# Exploring a minibinder for a ParE-like toxin domain

The target is a bacterial protein containing a ParE-like toxin domain, and the sequence here may cover just one domain.

Target sequence: MKSETTEKFRLLFAAAPKDCQIRIRGAYRLWKKNPLHPSLRFKKVHPCLPIYSARVDLDWRAVGILEESTLIWFWVGPHQQYEALLKLLLNR

Starting 93-residue minibinder: SVEELFAQLSKSQMIKIMLAIFDLKFEAEDEEEEENEEEYLEKLLSAIEEKLGDKPKVAKGLKKVAKEYFEEMGAFEALDKLFDALMAVIDSQ

In silico complex, binder last:
Amino acid sequence: MKSETTEKFRLLFAAAPKDCQIRIRGAYRLWKKNPLHPSLRFKKVHPCLPIYSARVDLDWRAVGILEESTLIWFWVGPHQQYEALLKLLLNR
Amino acid sequence: SVEELFAQLSKSQMIKIMLAIFDLKFEAEDEEEEENEEEYLEKLLSAIEEKLGDKPKVAKGLKKVAKEYFEEMGAFEALDKLFDALMAVIDSQ
């Protein structure tokens, strides 16, 4: 599966704490090898759009959208902000 | 209506426009005290032109609506209103 990142994802990554940045890179490498790896909990999180989440660590999540066989990572952050993002995307 | 214009987009085009609006919404919320509304509008208009090249009448209509919304309510509210409209069309599909 091909992947890309948006500018916003890269800004969120750069703003993350250094230890979180390390874990985000680790999760990405694992996802590239095996997106079905159980620690990632890679799953569809929107009923109408092909939006997926992956687990970075206990608190942090990454979110992407599948566009023509490419997963576009557009968001990463802690769980509380992740829940707010899902509310924005699902029904507001 | 803007919803009727969005409904003419392919699913791929809807996703591309949604991502462009999403990125701009976060920039507008995190903006320092500077006025960057013209820059946000130009970025949105450029994305519409780039992503909708095969639908020039739809692109023209969406650019007109974007300009009207930015003038009427400013960048933050305009982007939020456009995002809401697009998501409503997506949810109705």

The target's site combines strand residues (Ile65, Ile72, Phe74), helical leucines (Leu85, Leu88, Leu89) and a loop bearing Leu49, along with charged residues such as Lys8, Glu67 and Arg92. The binder meets it with helices 2 and 5.

All structures and outcomes below are computed predictions, untested by experiment. Each variant mutates the reference, the best binder so far, and is compared with it.

## Variant 1: L19Y

Q: Binder Leu19, in helix 2, rests against the target's Ile65, Ile72 and Phe74. What does tyrosine do here?

A: It is expected to hurt badly, so leucine stays. The binder can no longer be placed reliably, perhaps because this nonpolar patch cannot accommodate a larger, hydroxyl-bearing ring.

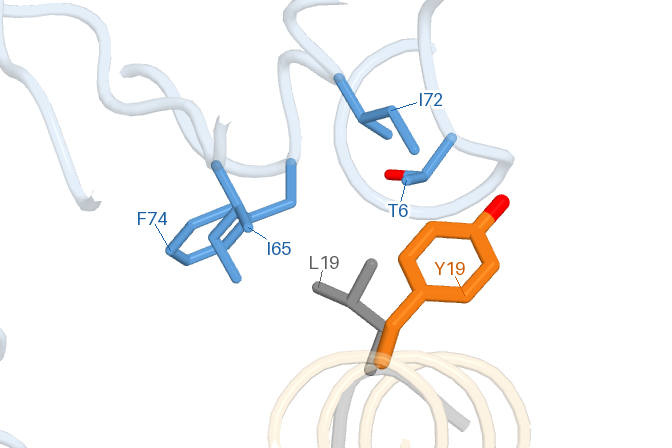
L19Y near target Thr6, Ile65, Ile72 and Phe74, with the old side chain gray, the new one orange and target residues blue. Here and below, any dashes link polar atoms that lie close in one sampled model; a bond that most other predictions lack is treated as absent in the text.

## Variant 2: F83Y

Q: Binder Phe83, in helix 5, contacts target Leu88. How does adding a hydroxyl affect the design?

A: The mutation is expected to hurt greatly and is dropped. No dependable binding mode emerges. The hydroxyl may land in nonpolar surroundings without a hydrogen-bond partner.

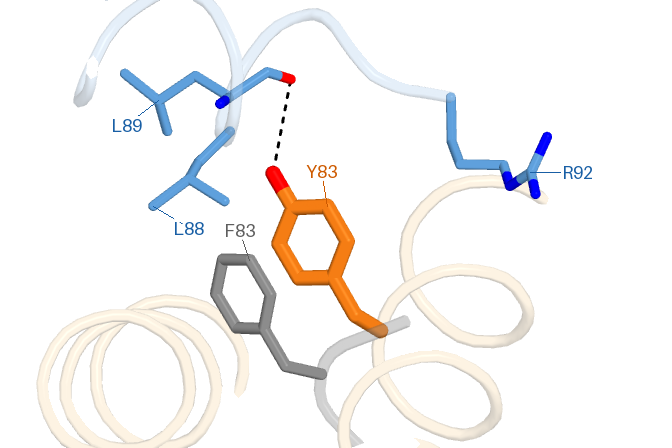
F83Y with target Leu88, Leu89 and Arg92.

## Variant 3: K51I

Q: Binder Lys51, in helix 3, has no lasting target contact. What follows from swapping it for isoleucine?

A: Little change is expected, and the reference stands. Isoleucine also stays off the target, which probably explains the tie, although binder Met87 picks up target Leu49.

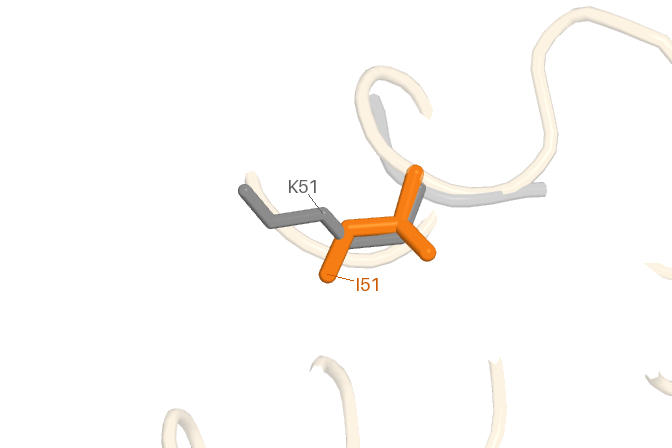
K51I, with no target residue near enough to draw.

## Variant 4: K16R

Q: Binder Lys16, in helix 2, only grazes target Glu67. How does arginine compare?

A: Arginine is expected to help, and this variant becomes the reference. Arg16 forms salt bridges with target Glu4 and Glu67 and leans on Ile72. Its longer reach and broad guanidinium group likely let it engage both acids. Binder Ser12 also settles against target Glu67, and Met87 against target Leu49.

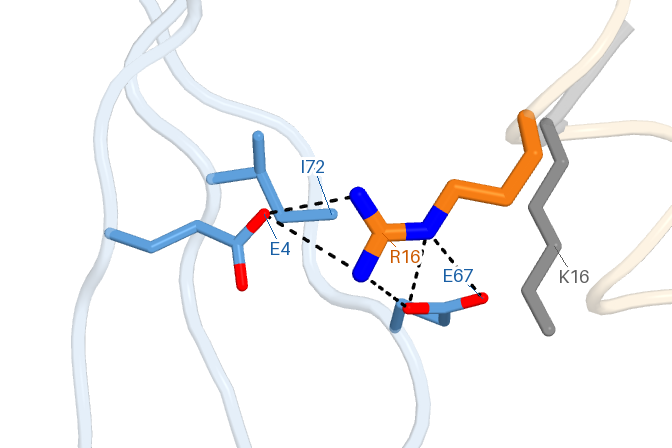
K16R with target Glu4, Glu67 and Ile72.

## Variant 5: I15F

Q: Binder Ile15, in helix 2, lies against target Ile65 and Glu67. What happens with phenylalanine?

A: This mutation is expected to hurt severely, so isoleucine remains. The binder's placement becomes uncertain, suggesting that the rigid ring is too bulky for the space.

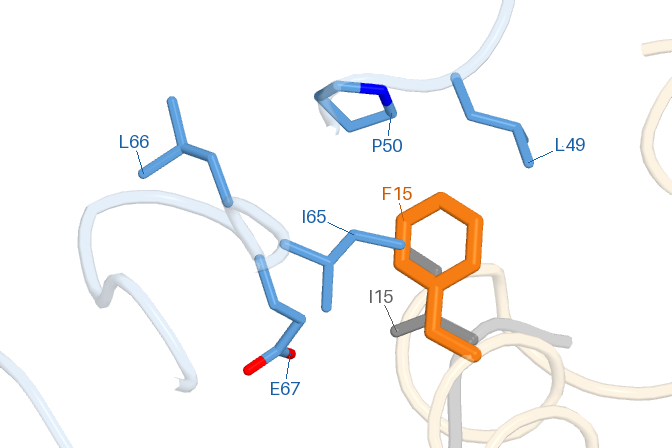
I15F with target Leu49, Pro50, Ile65, Leu66 and Glu67.

## Variant 6: K43E

Q: Binder Lys43, in helix 3, makes no consistent contact with the target. What does reversing its charge do?

A: The expected effect is negligible, leaving the reference unchanged. Glu43 sits near target Glu7, but any repulsion seems mild at this peripheral position.

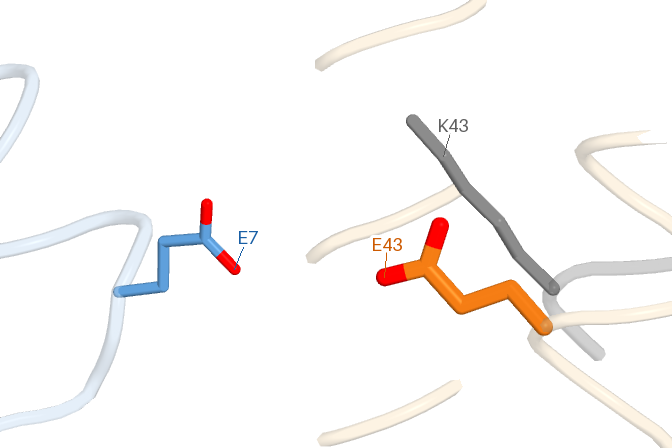
K43E with target Glu7.

## Variant 7: L19R

Q: Binder Leu19 still covers target Ile65, Ile72 and Phe74. How does arginine fare there?

A: It is expected to hurt a great deal and is discarded. As with tyrosine, the model finds no trustworthy arrangement. Both replacements are larger and more polar, so the patch seems to prefer a compact hydrocarbon.

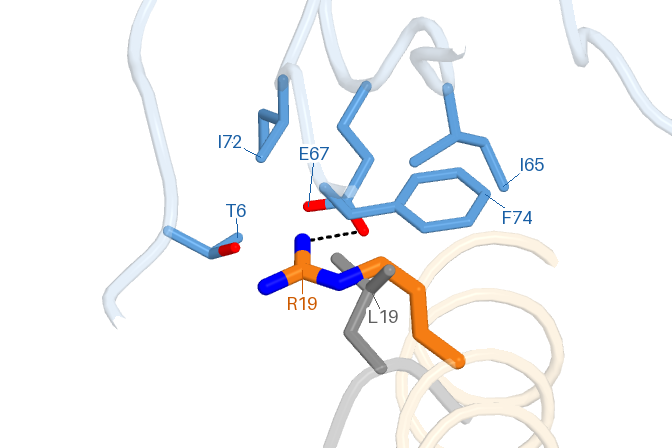
L19R with target Thr6, Ile65, Glu67, Ile72 and Phe74.

## Variant 8: D91A

Q: Binder Asp91, in helix 5, brushes target His46 and Cys48. What comes of trimming it to alanine?

A: The trim is expected to help and joins K16R in the reference. Ala91 only skims target Cys48 and Leu49, while binder Phe83 gains target Leu89. These contacts explain little, but removing an unpaired charge beside a nonpolar loop, or alanine's preference for helices, may contribute.

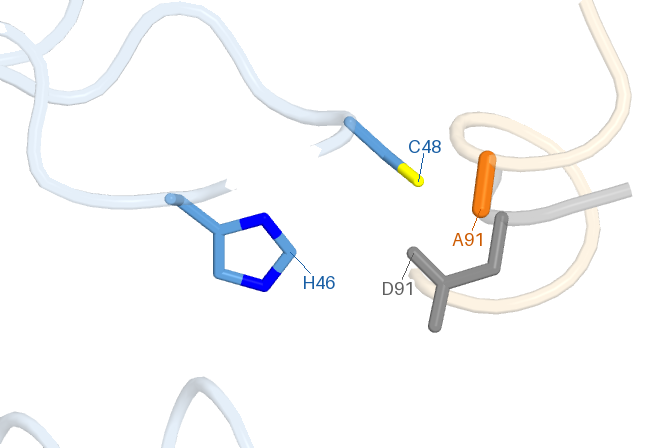
D91A with target His46 and Cys48.

## Variant 9: M87E

Q: Binder Met87, in helix 5, spans target Leu49 and Leu89. What is the effect of glutamate?

A: Glutamate is expected to hurt, so methionine is retained. Glu87 hydrogen-bonds to target His46 and keeps Leu49 but loses Leu89. Binder Met18 gains target Leu49, while Phe83 and Asp84 lose packing against target Leu89 and Arg92, respectively. The hydrogen bond probably cannot repay the cost of a charge among leucines.

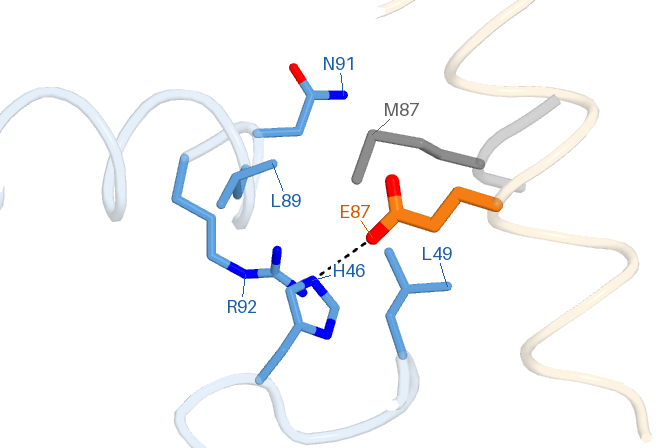
M87E with target His46, Leu49, Leu89, Asn91 and Arg92.

## Variant 10: F22M

Q: Binder Phe22, in helix 2, nestles against target Phe74 and Leu85. How does methionine perform?

A: This swap is expected to hurt and is set aside. Met22 keeps target Phe74 but trades Leu85 for Leu89, as binder Phe26 reaches target Leu85 and Met18 reaches target Leu49. A flexible chain likely fills the space less well than a flat ring.

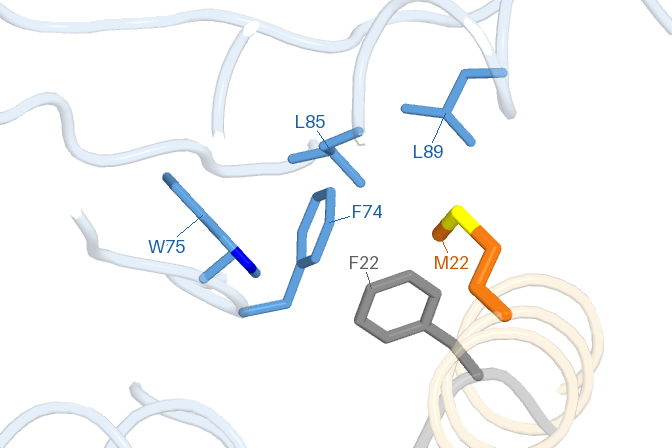
F22M with target Phe74, Trp75, Leu85 and Leu89.

## Variant 11: I15A

Q: Binder Ile15 touches target Ile65 and Glu67. What does a smaller side chain do?

A: Alanine is expected to hurt sharply, and the reference holds. Ala15 retains only target Ile65, and the binder shifts. Its Ser12 loses packing against target Glu67, Arg16 loses the bridge to target Glu4, and contacts around the target's Leu88 and Leu89 rearrange. With phenylalanine also disfavored, this position appears to need an intermediate size.

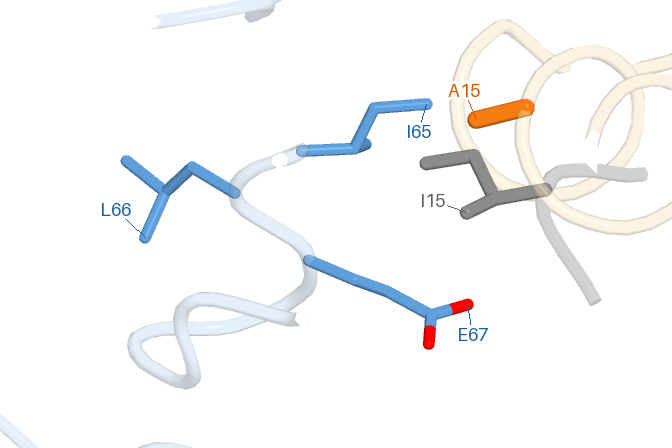
I15A with target Ile65, Leu66 and Glu67.

## Variant 12: D23E

Q: Binder Asp23, in helix 2, sits against target Lys8. What does lengthening it by one carbon do?

A: The longer acid is expected to hurt, so aspartate stays. Glu23 keeps target Lys8 and hydrogen-bonds to Thr6, but approaches Glu7. Binder Phe83 moves from target Leu89 to Leu88, and Asp84 loses target Arg92, salt bridge included. Repulsion and that lost bridge plausibly outweigh the new bond.

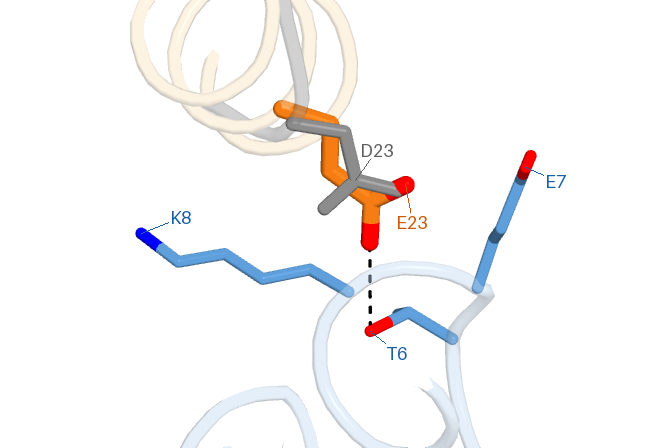
D23E with target Thr6, Glu7 and Lys8.

## Variant 13: K64S

Q: Binder Lys64, in helix 4, has no regular partner on the target. How does serine compare?

A: It is expected to make essentially no difference and is not adopted. Ser64 likewise finds no partner, presumably being too far from the interface.

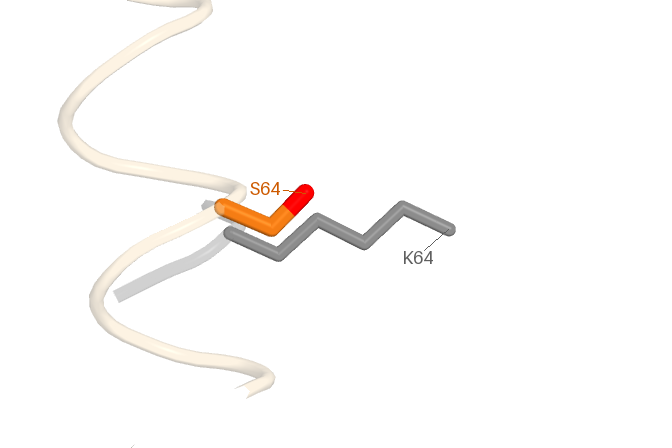
K64S, with no target residue within drawing range.

## Variant 14: I90L

Q: Binder Ile90, in helix 5, contacts target Leu49. What happens with its isomer, leucine?

A: Leucine is expected to help, giving a new reference. Leu90 meets the same target residue, while binder Phe83 and Asp84 lose packing against target Leu89 and Arg92, respectively. The contacts do not explain the gain, though leucine may suit the helix better.

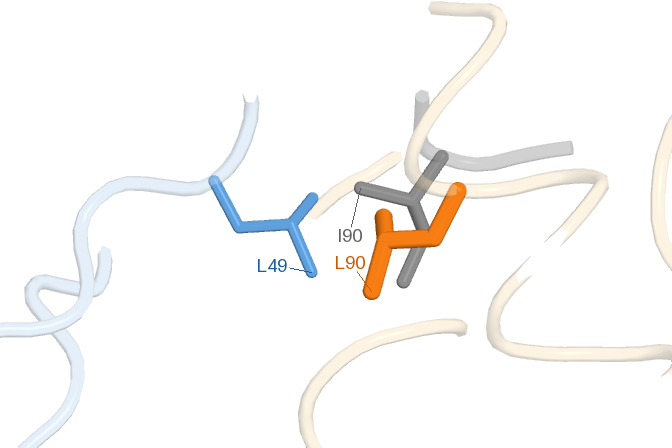
I90L with target Leu49.

## Variant 15: M18F

Q: Binder Met18, in helix 2, makes glancing contact with target Ile65. What does phenylalanine change?

A: The ring is expected to help and is carried forward. Phe18 presses against target Ile65, Phe74 and Leu89, probably filling a hydrophobic gap between strands and helix. Binder Phe83 and Asp84 regain their lost packing, and Ala91 settles against target Cys48.

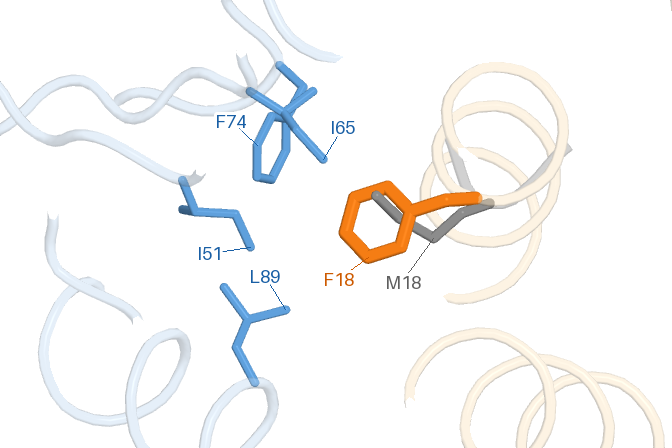
M18F with target Ile51, Ile65, Phe74 and Leu89.

## Variant 16: R16K

Q: Binder Arg16 bridges target Glu4 and Glu67. How does lysine fare in the current reference?

A: Reverting is expected to hurt, so arginine remains. Lys16 loses both bridges and scarcely reaches target Glu67, although binder Glu27 pairs with target Lys8. As in variant 4, side-chain geometry appears to matter beyond charge alone.

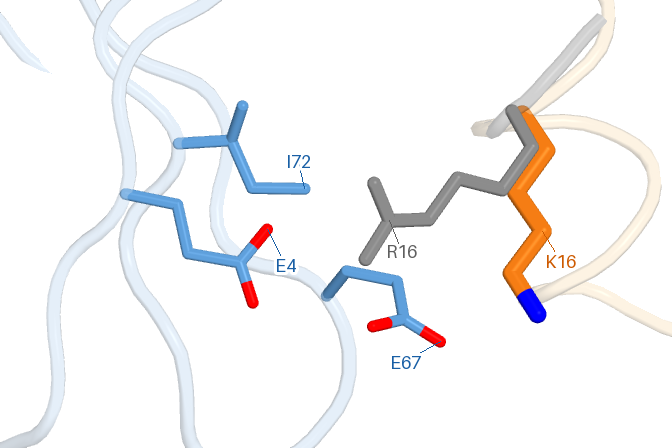
R16K with target Glu4, Glu67 and Ile72.

## Variant 17: F22T

Q: Binder Phe22 now contacts target Phe74, Trp75 and Leu85. What does threonine do?

A: It is expected to hurt heavily and is rejected. Thr22 only grazes target Phe74 and the helical leucines. Binder Phe18 loses target Phe74, and Leu19 loses target Thr6 and Ile72, despite gains for binder Phe26 and Glu27. Small, polar threonine likely leaves a cavity that methionine partly fills.

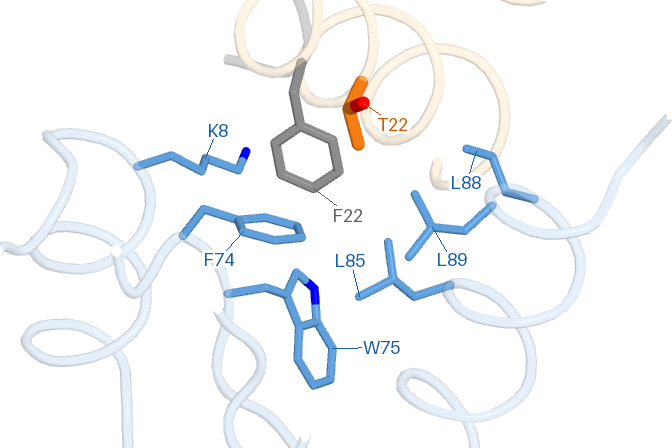
F22T with target Lys8, Phe74, Trp75, Leu85, Leu88 and Leu89.

## What this target wants

The best design is variant 15, carrying K16R + M18F + I90L + D91A. It is predicted to be far better than the start, with a confidently modelled interface.

Final sequence: SVEELFAQLSKSQMIRIFLAIFDLKFEAEDEEEEENEEEYLEKLLSAIEEKLGDKPKVAKGLKKVAKEYFEEMGAFEALDKLFDALMAVLASQ

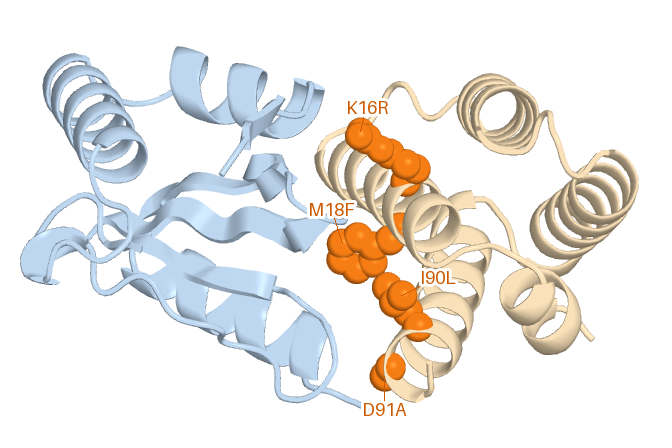
The final complex, with the target pale blue, the binder pale orange and side chains differing from the start as orange spheres.

The predictions favor a closely fitted hydrophobic core on binder helix 2: medium aliphatic side chains at 15 and 19, and phenylalanines at 18 and 22, together covering target Ile65, Ile72, Phe74, Leu85 and Leu89. On helix 5, they favor nonpolar Phe83, Met87 and Leu90 against target Leu89 and Leu49, with small Ala91 beside target Cys48. At the rim, binder Arg16 pairs with target Glu4 and Glu67, and binder Asp84 with target Arg92.

They disfavor polar groups at binder positions 19, 22, 83 and 87, a much larger or smaller residue at 15, losing the ring at 22, lysine at 16 and a longer acid at 23. The mutations tried at 43, 51 and 64 are expected to matter little.